# A minibinder for a Lactobacillaceae ABC transporter ATP-binding protein

Target, an ABC transporter ATP-binding protein from Lactobacillaceae: MGLTHFLNQRYGTLSGGQRRRVDITRALITDPDILFLDEPTTGLDLQTRLVIWNLLQKLQKEHGLTIFLTTHYLEEAENADQMYILENGKILVSGSATDIKQHYAPTKLVVTTNGHKLQTNYSEKQLTPQKFSFDSLNCSEVITLLHSNQEYIINFSYTPGSINDAFVKITGKELQ

Starting minibinder: GEAFVLAFYFNKKIFLKDEDGEFDEEKQEELYKELDEFFEENNIFKDPKSRKEFLKAVAEVIKELLQ

Computed backbone of the complex, before any changes:
Amino acid sequence: MGLTHFLNQRYGTLSGGQRRRVDITRALITDPDILFLDEPTTGLDLQTRLVIWNLLQKLQKEHGLTIFLTTHYLEEAENADQMYILENGKILVSGSATDIKQHYAPTKLVVTTNGHKLQTNYSEKQLTPQKFSFDSLNCSEVITLLHSNQEYIINFSYTPGSINDAFVKITGKELQ
Amino acid sequence: GEAFVLAFYFNKKIFLKDEDGEFDEEKQEELYKELDEFFEENNIFKDPKSRKEFLKAVAEVIKELLQ
């Protein structure tokens, strides 16, 4: 039994999701406790990334496997139990993905109106003459706001913040 | 600057503790060594001294998380 049995692979030069799945499966033959992956889905299309990701999550849950990964695809850290955002060799922030999103990427309501101002006691940010945003409203508060203003509303979106949103706020940068 | 993300998806089993539920220093040192080798083999920190300093910080946070 070893602490790690890892396929040491730079996935950025690989093609094909089937090859990537075979490589991950081969690493599991030694029955590791921890799987280390350096950029495991780089160079794959979205659908193939989802397949690889679902495989990794299944392995983590069913085989008692801890997964440590590096990534520039922030969605791969979206539900991490612990994550670290690094820049120039320094840890900028650490915590669970949930905690980081709560502090840096609150859920956002954006309401588009017919030009009428919204009647609300909630703190709003006006994006355009017709668009207003609200941070951190729960579902009940959103429903109340929308109901009270329904005559004026053309459209709305209620979007949970992402790790990417948090990353941009923390670093001031977008990953490529 | 170069930025990227390290992410951990833990199995809820306690793999850094001994049979009595105490942190096992030998297992923790193994994890630290494996992280160091992983970063070195994959060129995840160019300066070896800086790599070791950040590995110590990361390992300490992992230890606190798994208490």
């Amino acid at each position: 039994m070893g602490l790690t049995h890892f396929l040491n692979q730079r996935y950025g030069t690989l093609s094909g999701g089937q090859r990537r799945r075979v490589d991950i499966t081969r690493a599991l033959i030694t029955d590791p406790d921890i799987l280390f992956l350096d950029e495991p889905t780089t160079g794959l299309d979205l659908q193939t990334r989802l397949v690889i990701w679902n495989l990794l999550q299944k392995l983590q849950k069913e085989h008692g496997l801890t997964i440590f990964l590096t990534t520039h695809y922030l969605e791969e850290a979206e539900n991490a139990d612990q994550m670290y955002i690094l820049e120039n060799g320094k840890i900028l922030v650490s915590g669970s993905a949930t905690d980081i999103k709560q502090h840096y990427a609150p859920t956002k309501l954006v309401v588009t109106t017919n030009g009428h101002k919204l009647q609300t006691n909630y703190s709003e940010k006006q994006l355009t003459p017709q668009k207003f945003s609200f941070d951190s409203l729960n579902c009940s508060e959103v429903i109340t706001l929308l109901h009270s203003n329904q005559e004026y509303i053309i459209n709305f979106s209620y979007t949970p913040g992402s790790i990417n949103d948090a990353f941009v706020k923390i670093t001031g940068k977008e990953l490529q | 600057g170069e930025a990227f993300v390290l992410a951990f998806y833990f199995n809820k089993k306690i793999f850094l503790k001994d049979e009595d539920g105490e942190f096992d220093e030998e297992k923790q040192e193994e994890l630290y060594k494996e992280l160091d080798e992983f970063f070195e083999e994959n060129n995840i920190f160019k300066d070896p001294k800086s790599r070791k300093e950040f590995l110590k910080a990361v390992a300490e946070v992992i230890k606190e998380l798994l208490q």

All structures and binding outcomes here were computed predictions, not measurements.

## The binder's strand and the loop after it

Note: E2H+A3Y+F4R, at the start of the binder's strand, was expected to strengthen the complex, and this design became the template for further mutations. Where Phe4 had touched target His72, Arg4 formed salt bridges with the target's acidic Asp38 and Glu39. Tyr3, larger than alanine, hydrogen-bonded to target Glu87 and reached Thr171, while His2 kept the existing backbone bonds. No mutation could be credited separately.

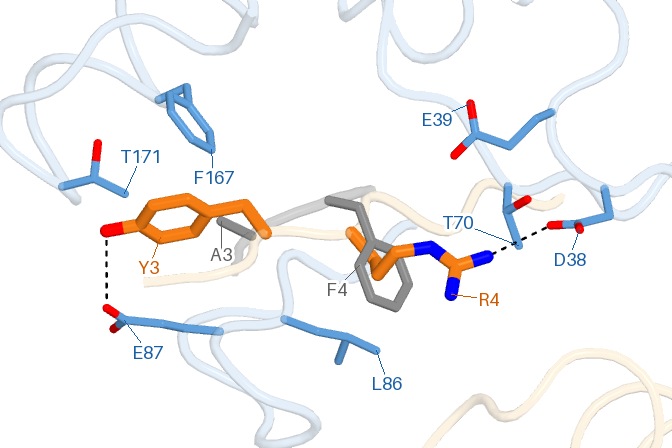
A3Y+F4R near target Asp38, Glu39, Glu87 and Thr171, with old side chains gray, new ones orange and target residues blue. Throughout, dashed lines are the polar contacts of just the one model drawn; only those that persist from model to model count as bonds in the text.

The L6E variant's predicted affinity was far lower than the template's. Leu6, in mid-strand, had rested against target Phe68, Thr70, Tyr84 and Leu86, a largely nonpolar surface that probably disfavored a charge. The variant could not be placed reliably on the target.

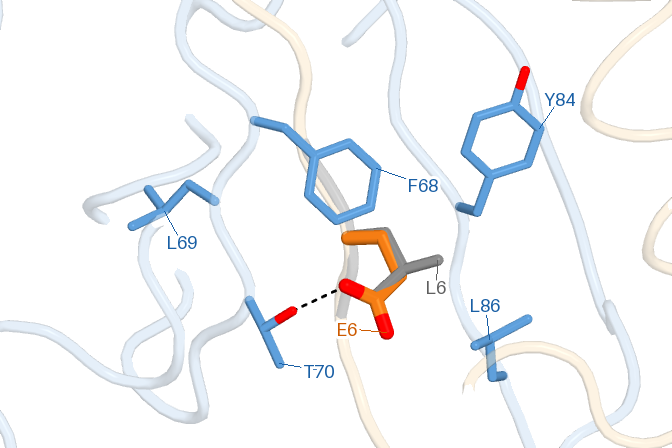
L6E beside target Phe68, Thr70, Tyr84 and Leu86.

Grafting I14R onto the template improved its modelled grip, and the mutation was kept. In the loop after the strand, Ile14 had merely touched target Asp33. Arg14 formed salt bridges with target Asp31 and Asp33 and hydrogen-bonded to the backbone of Pro32 and His63, suggesting that a long, positive side chain suited this acidic patch.

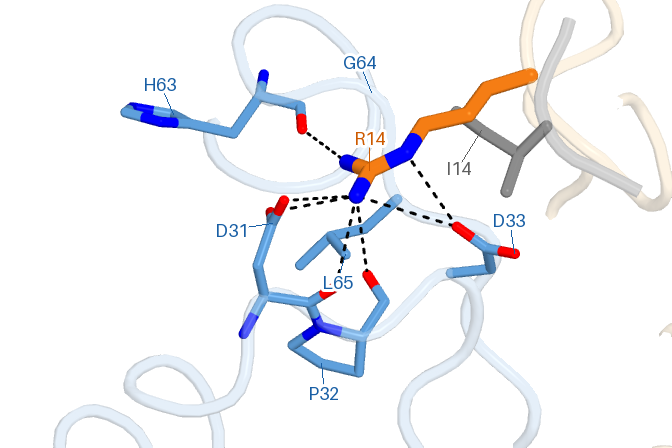
I14R among target Asp31, Pro32, Asp33 and His63.

The L6E change, repeated on the new template, seemed to hurt predicted binding. Glu6 retained leucine's neighbors and added a hydrogen bond to target Thr70, which probably did not repay the cost of stripping water from a carboxylate. Leu6 stayed.

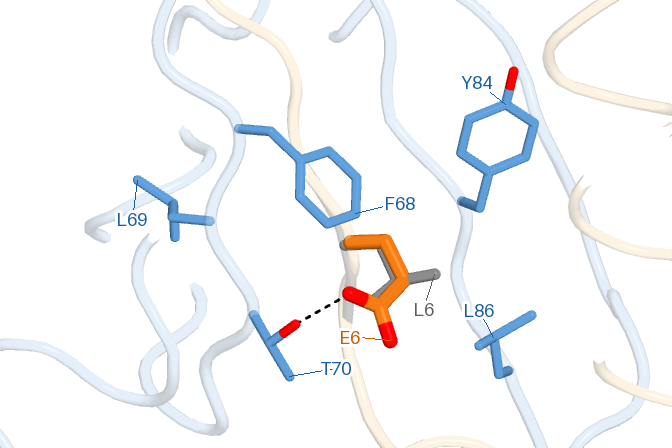
L6E with target Thr70, Phe68 and Tyr84.

## The helices, their connecting loop and the strand's aromatic residues

With I44V+A57L applied, predicted binding was enhanced, and both mutations entered the template. Binder position 44, between the helices, only grazed target Thr70, Leu86 and Gly89 before and after. Position 57, in the second helix, likewise stayed at the fringe of target Tyr84 and Ile91. Although binder Tyr3 gained a backbone hydrogen bond to target His72, the contacts offered no clear explanation.

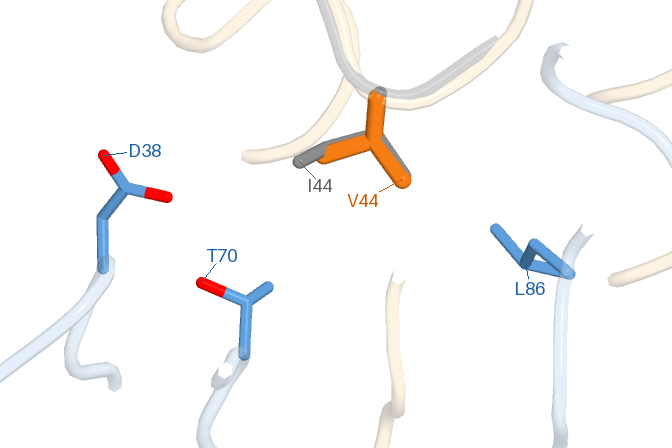
I44V near target Asp38, Thr70 and Leu86.

Binding was computed for Y9F+N11G+L31F, which hurt it, so the template stood. Without the hydroxyl, Phe9 lost the strand's side-chain hydrogen bond to the backbone of target Glu76. Gly11 gave up asparagine's bond to the backbone of target Gln60. In the first helix, Phe31 added contact with target Ile34, apparently without compensating.

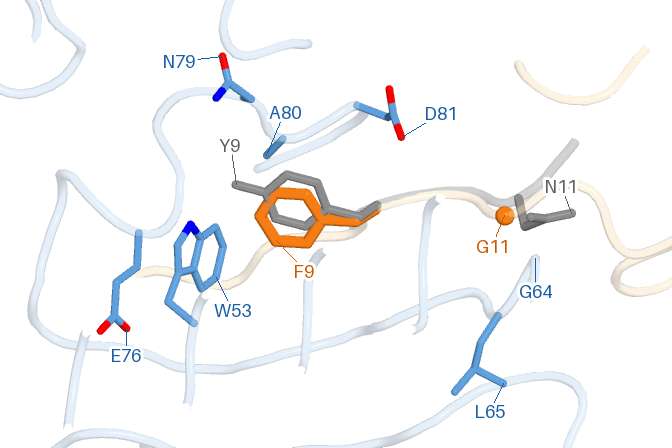
Y9F+N11G with target Trp53, Gly64, Leu65 and Glu76.

Note: F8Y+F10V+L31S was expected to weaken the complex greatly and was dropped. Tyr8 gained a hydrogen bond to target Tyr84, but Val10 lost phenylalanine's packing against target Asp81 and its backbone bond to Gln60. Ser31 scarcely reached target Phe36, which leucine had covered. The smaller side chains may have cost more than the new bond supplied.

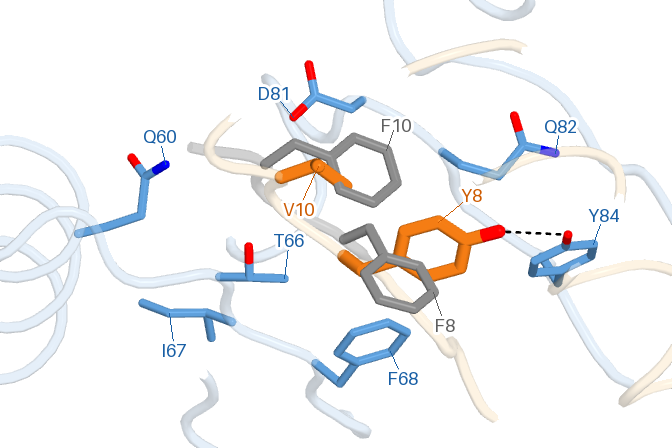
F8Y+F10V beside target Gln60, Asp81 and Tyr84.

The R4Y+F8V+Y9L variant's computed affinity fell far below the template's. Neutral Tyr4 forfeited the salt bridges to target Asp38 and Glu39, and Val8 no longer packed against target Gln82. Leu9 reached target Leu56 and Gln57 but lost the bond to Glu76. Backbone pairing survived at all these positions, suggesting that the side chains made the difference.

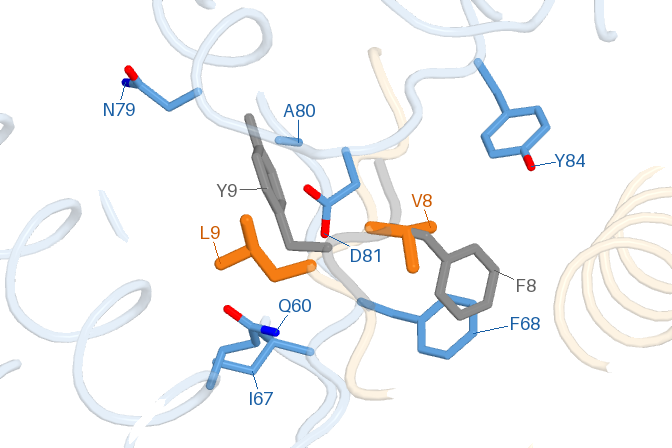
Y9L+F8V near target Gln60, Ile67, Phe68 and Tyr84.

Grafting F8Q+R14L+S50Y onto the template greatly loosened its predicted grip, and no dependable bound arrangement emerged. Phe8 had lain against target Phe68, Gln82 and Tyr84, and Arg14 had paired with target Asp33, whereas Ser50 in the second helix had no stable partner. Losing the ring or the charge was a plausible cause.

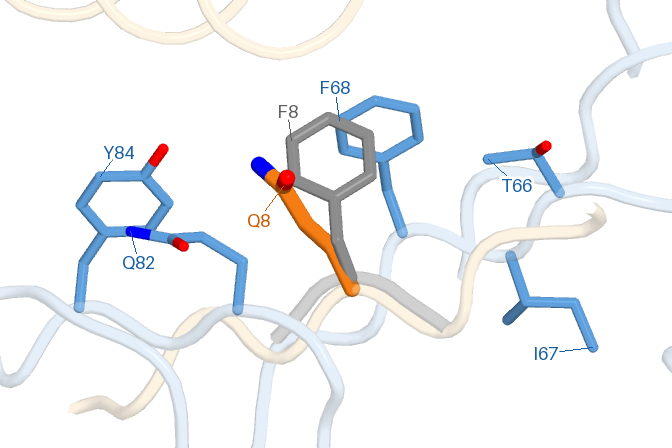
F8Q beside target Phe68, Gln82 and Tyr84.

## Strand position 5 and loop positions 10 to 15

The V5F change seemed to help predicted binding and was carried forward. Val5 had touched target Thr71. Phe5 preserved that contact and its backbone bond while reaching target His72, Tyr73, Leu74, Ile85, Phe167 and Leu175. The ring probably filled a mostly hydrophobic pocket that valine had left partly empty.

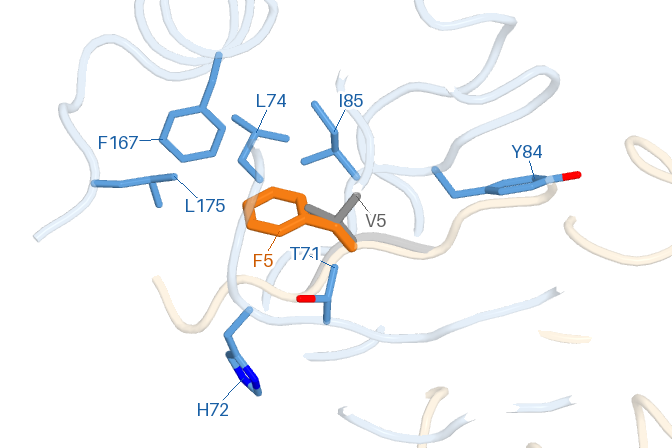
V5F among target Thr71, Leu74, Ile85, Phe167 and Leu175.

With N11G+F15H applied, modelled binding was sharply reduced, and neither loop mutation was kept. Gly11 again lost the bond to target Gln60, while His15 exchanged phenylalanine's contact with target Thr66 for a hydrogen bond to Asp33. Binder Arg14 lost its salt bridge to that aspartate, suggesting a wider disturbance of the loop.

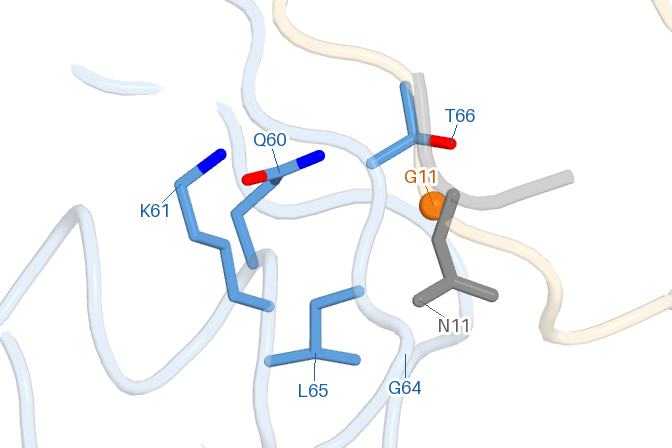
N11G near target Gln60, Gly64, Leu65 and Thr66.

Binding was computed for F10P, which hurt it badly relative to the template. Just beyond the strand, Phe10 had touched target Gln82 and made a backbone hydrogen bond to Asp81. Both interactions disappeared, consistent with proline's shorter reach and its lack of an amide hydrogen.

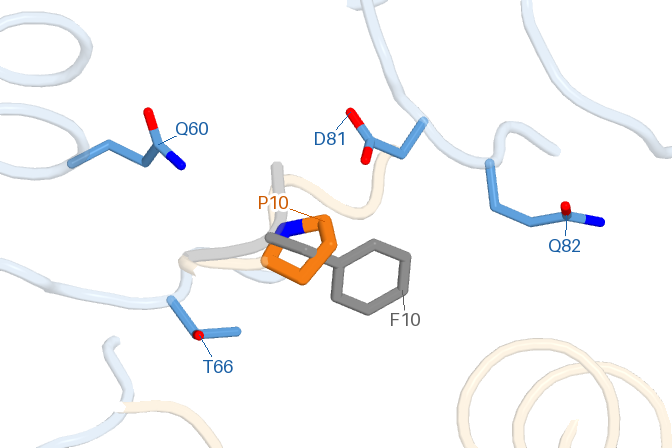
F10P beside target Gln60, Asp81 and Gln82.

Note: F5V+V44I, which restored starting residues, was expected to weaken the complex and was set aside. Val5 retained target Thr71 and Leu74 but lost the rest of the pocket, while Ile44 remained peripheral. This agreed with the earlier gain from Phe5, though a contribution from position 44 could not be excluded.

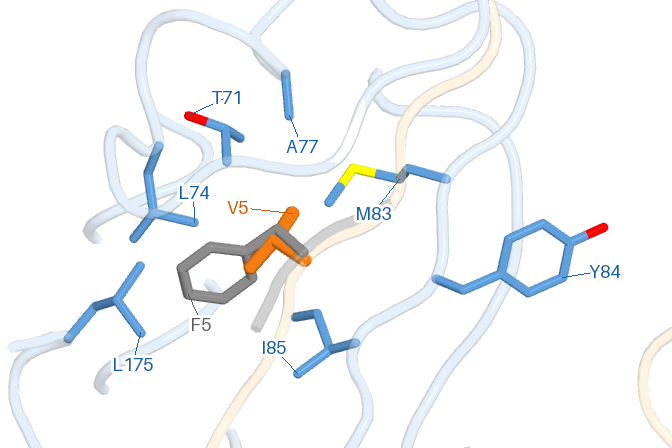
F5V with target Thr71, Leu74, Ile85 and Leu175.

The F15H variant's predicted affinity was much lower than the template's. Phe15 had lain across target Ile34 and Thr66, whereas His15 touched Ile34 and Asp33. Binder Lys27 also lost its salt bridge to target Asp33. The larger, less polar ring probably seated the loop better.

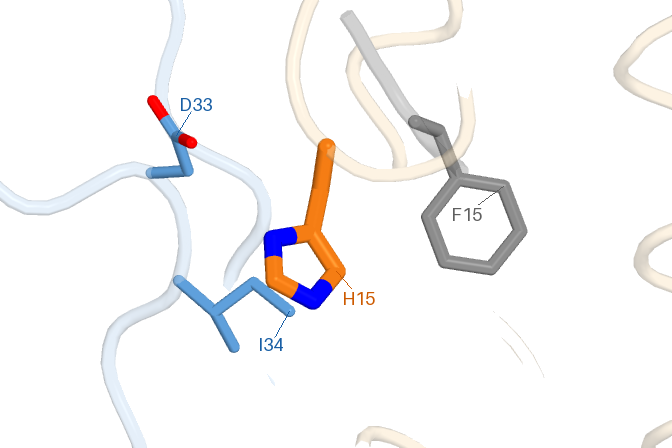
F15H near target Asp33 and Ile34, with the old binder superimposed on the new pose.

## The strand's flanks and the second helix

Grafting F10A+L57V onto the template loosened its modelled grip considerably. Unlike proline, Ala10 preserved the backbone bonds, but it lost the ring's packing against target Asp81 and Gln82. Val57 largely withdrew from target Tyr84, which Leu57 touched in this template. Either truncation could have contributed, and neither was kept.

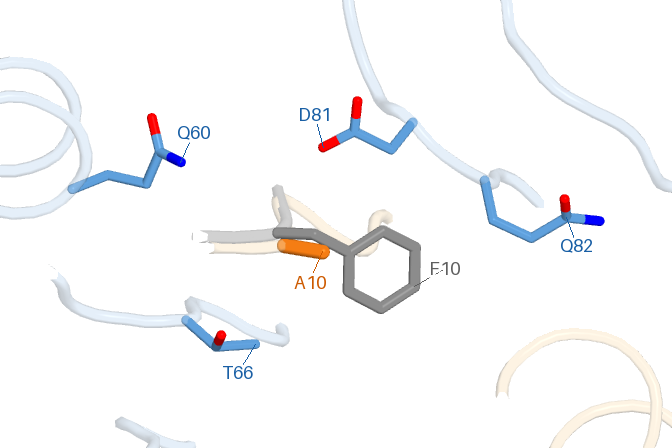
F10A beside target Gln60, Asp81 and Gln82.

The Y3H+F5I+L57A change seemed to hurt predicted binding severely and was discarded. His3 lost tyrosine's hydrogen bond to target Glu87, Ile5 fell short of target Ile85, Phe167 and Leu175, and Ala57 left target Tyr84. Binder Arg4 also lost its salt bridge to target Asp38. The smaller side chains presumably filled the interface less well.

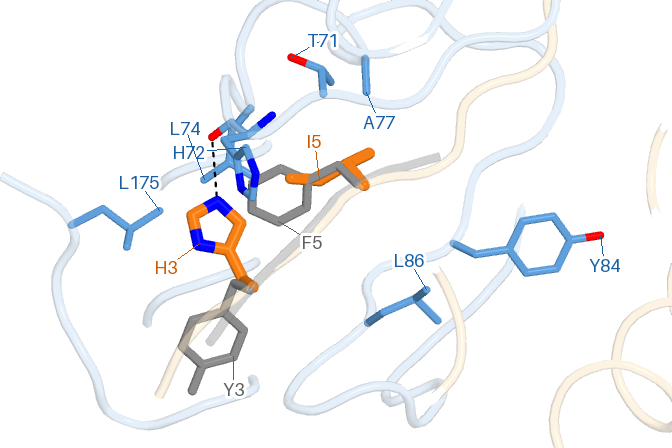
F5I+Y3H near target Thr71, His72, Leu74 and Leu175.

With Y9F+F10P+L55V applied, computed binding was reduced, leaving the template unchanged. Phe9 and Pro10 again lacked the bonds to target Glu76 and Asp81, respectively, while position 55 in the second helix made no lasting contact either way. The contacts did not establish why the penalty was milder than for F10P alone.

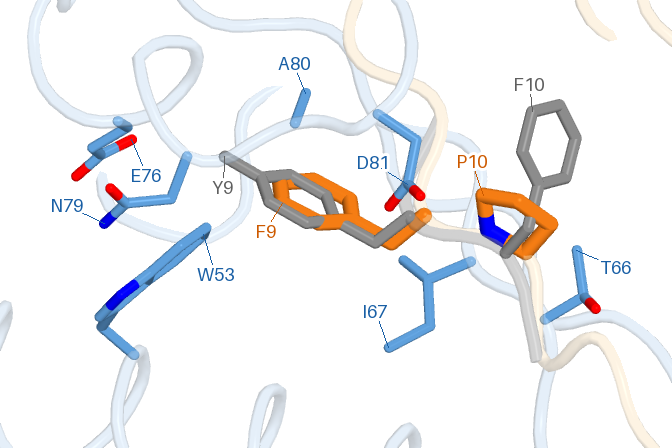
Y9F+F10P with target Trp53, Glu76 and Asp81.

Binding was modelled for N11G alone, which hurt it greatly, so Asn11 stayed. Glycine lost the bond to target Gln60 and the packing against Gly64 and Leu65. Binder Lys12 and Lys13 found new partners, but Arg14 lost its salt bridge to target Asp33 and its bonds to His63 and Gly64. Asparagine probably helped hold the loop in position.

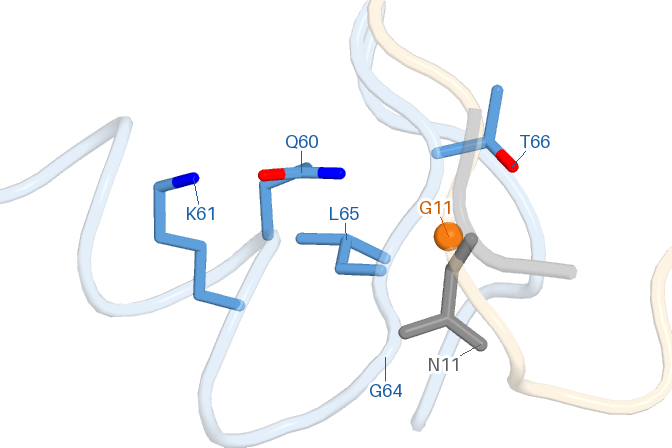
N11G among target Gln60, Gly64, Leu65 and Thr66.

## The whole interface

The best design combined E2H+A3Y+F4R+V5F+I14R+I44V+A57L. It was predicted to bind far better than the starting minibinder, with a confidently modelled interface.

Final sequence: GHYRFLAFYFNKKRFLKDEDGEFDEEKQEELYKELDEFFEENNVFKDPKSRKEFLKLVAEVIKELLQ

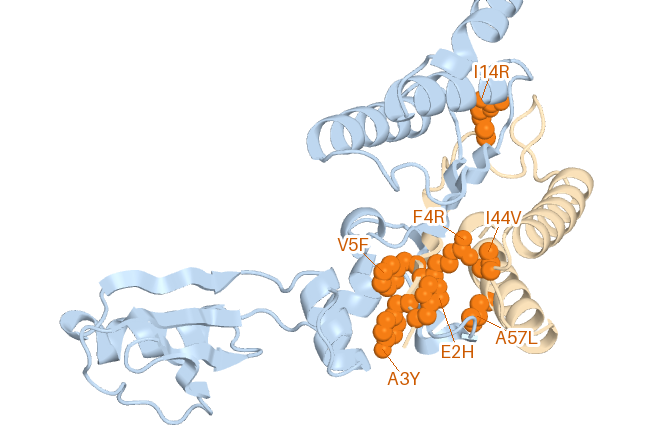
The final complex, with the target pale blue, the binder pale orange and side chains that differ from the start as orange spheres.

The predictions favored a binder strand paired through its backbone with target strands on both sides. Along it, the clearest preferences were a large aromatic residue at position 5, for the pocket around target Leu74, Ile85 and Phe167, and nonpolar leucine at position 6. Combined mutations gave less direct support to Tyr3 near target Glu87, positive Arg4 near target Asp38 and Glu39, aromatic Phe8, and Tyr9 with its hydroxyl.

In the binder's following loop, they favored Phe10 with its ring and free amide, hydrogen-bonding Asn11, positive Arg14 beside target Asp33, and hydrophobic Phe15. The binder's first helix covered target Phe36 and Phe68 with nonpolar residues, mostly untested, while Val44 and Leu57 were favored as a pair.

The predictions disfavored glutamate at binder position 6, proline at 10, glycine at 11, histidine at 15, and combinations that shrank the interface's aromatic side chains. A new hydrogen bond did not rescue designs that also put a charge against a nonpolar surface or gave up established packing.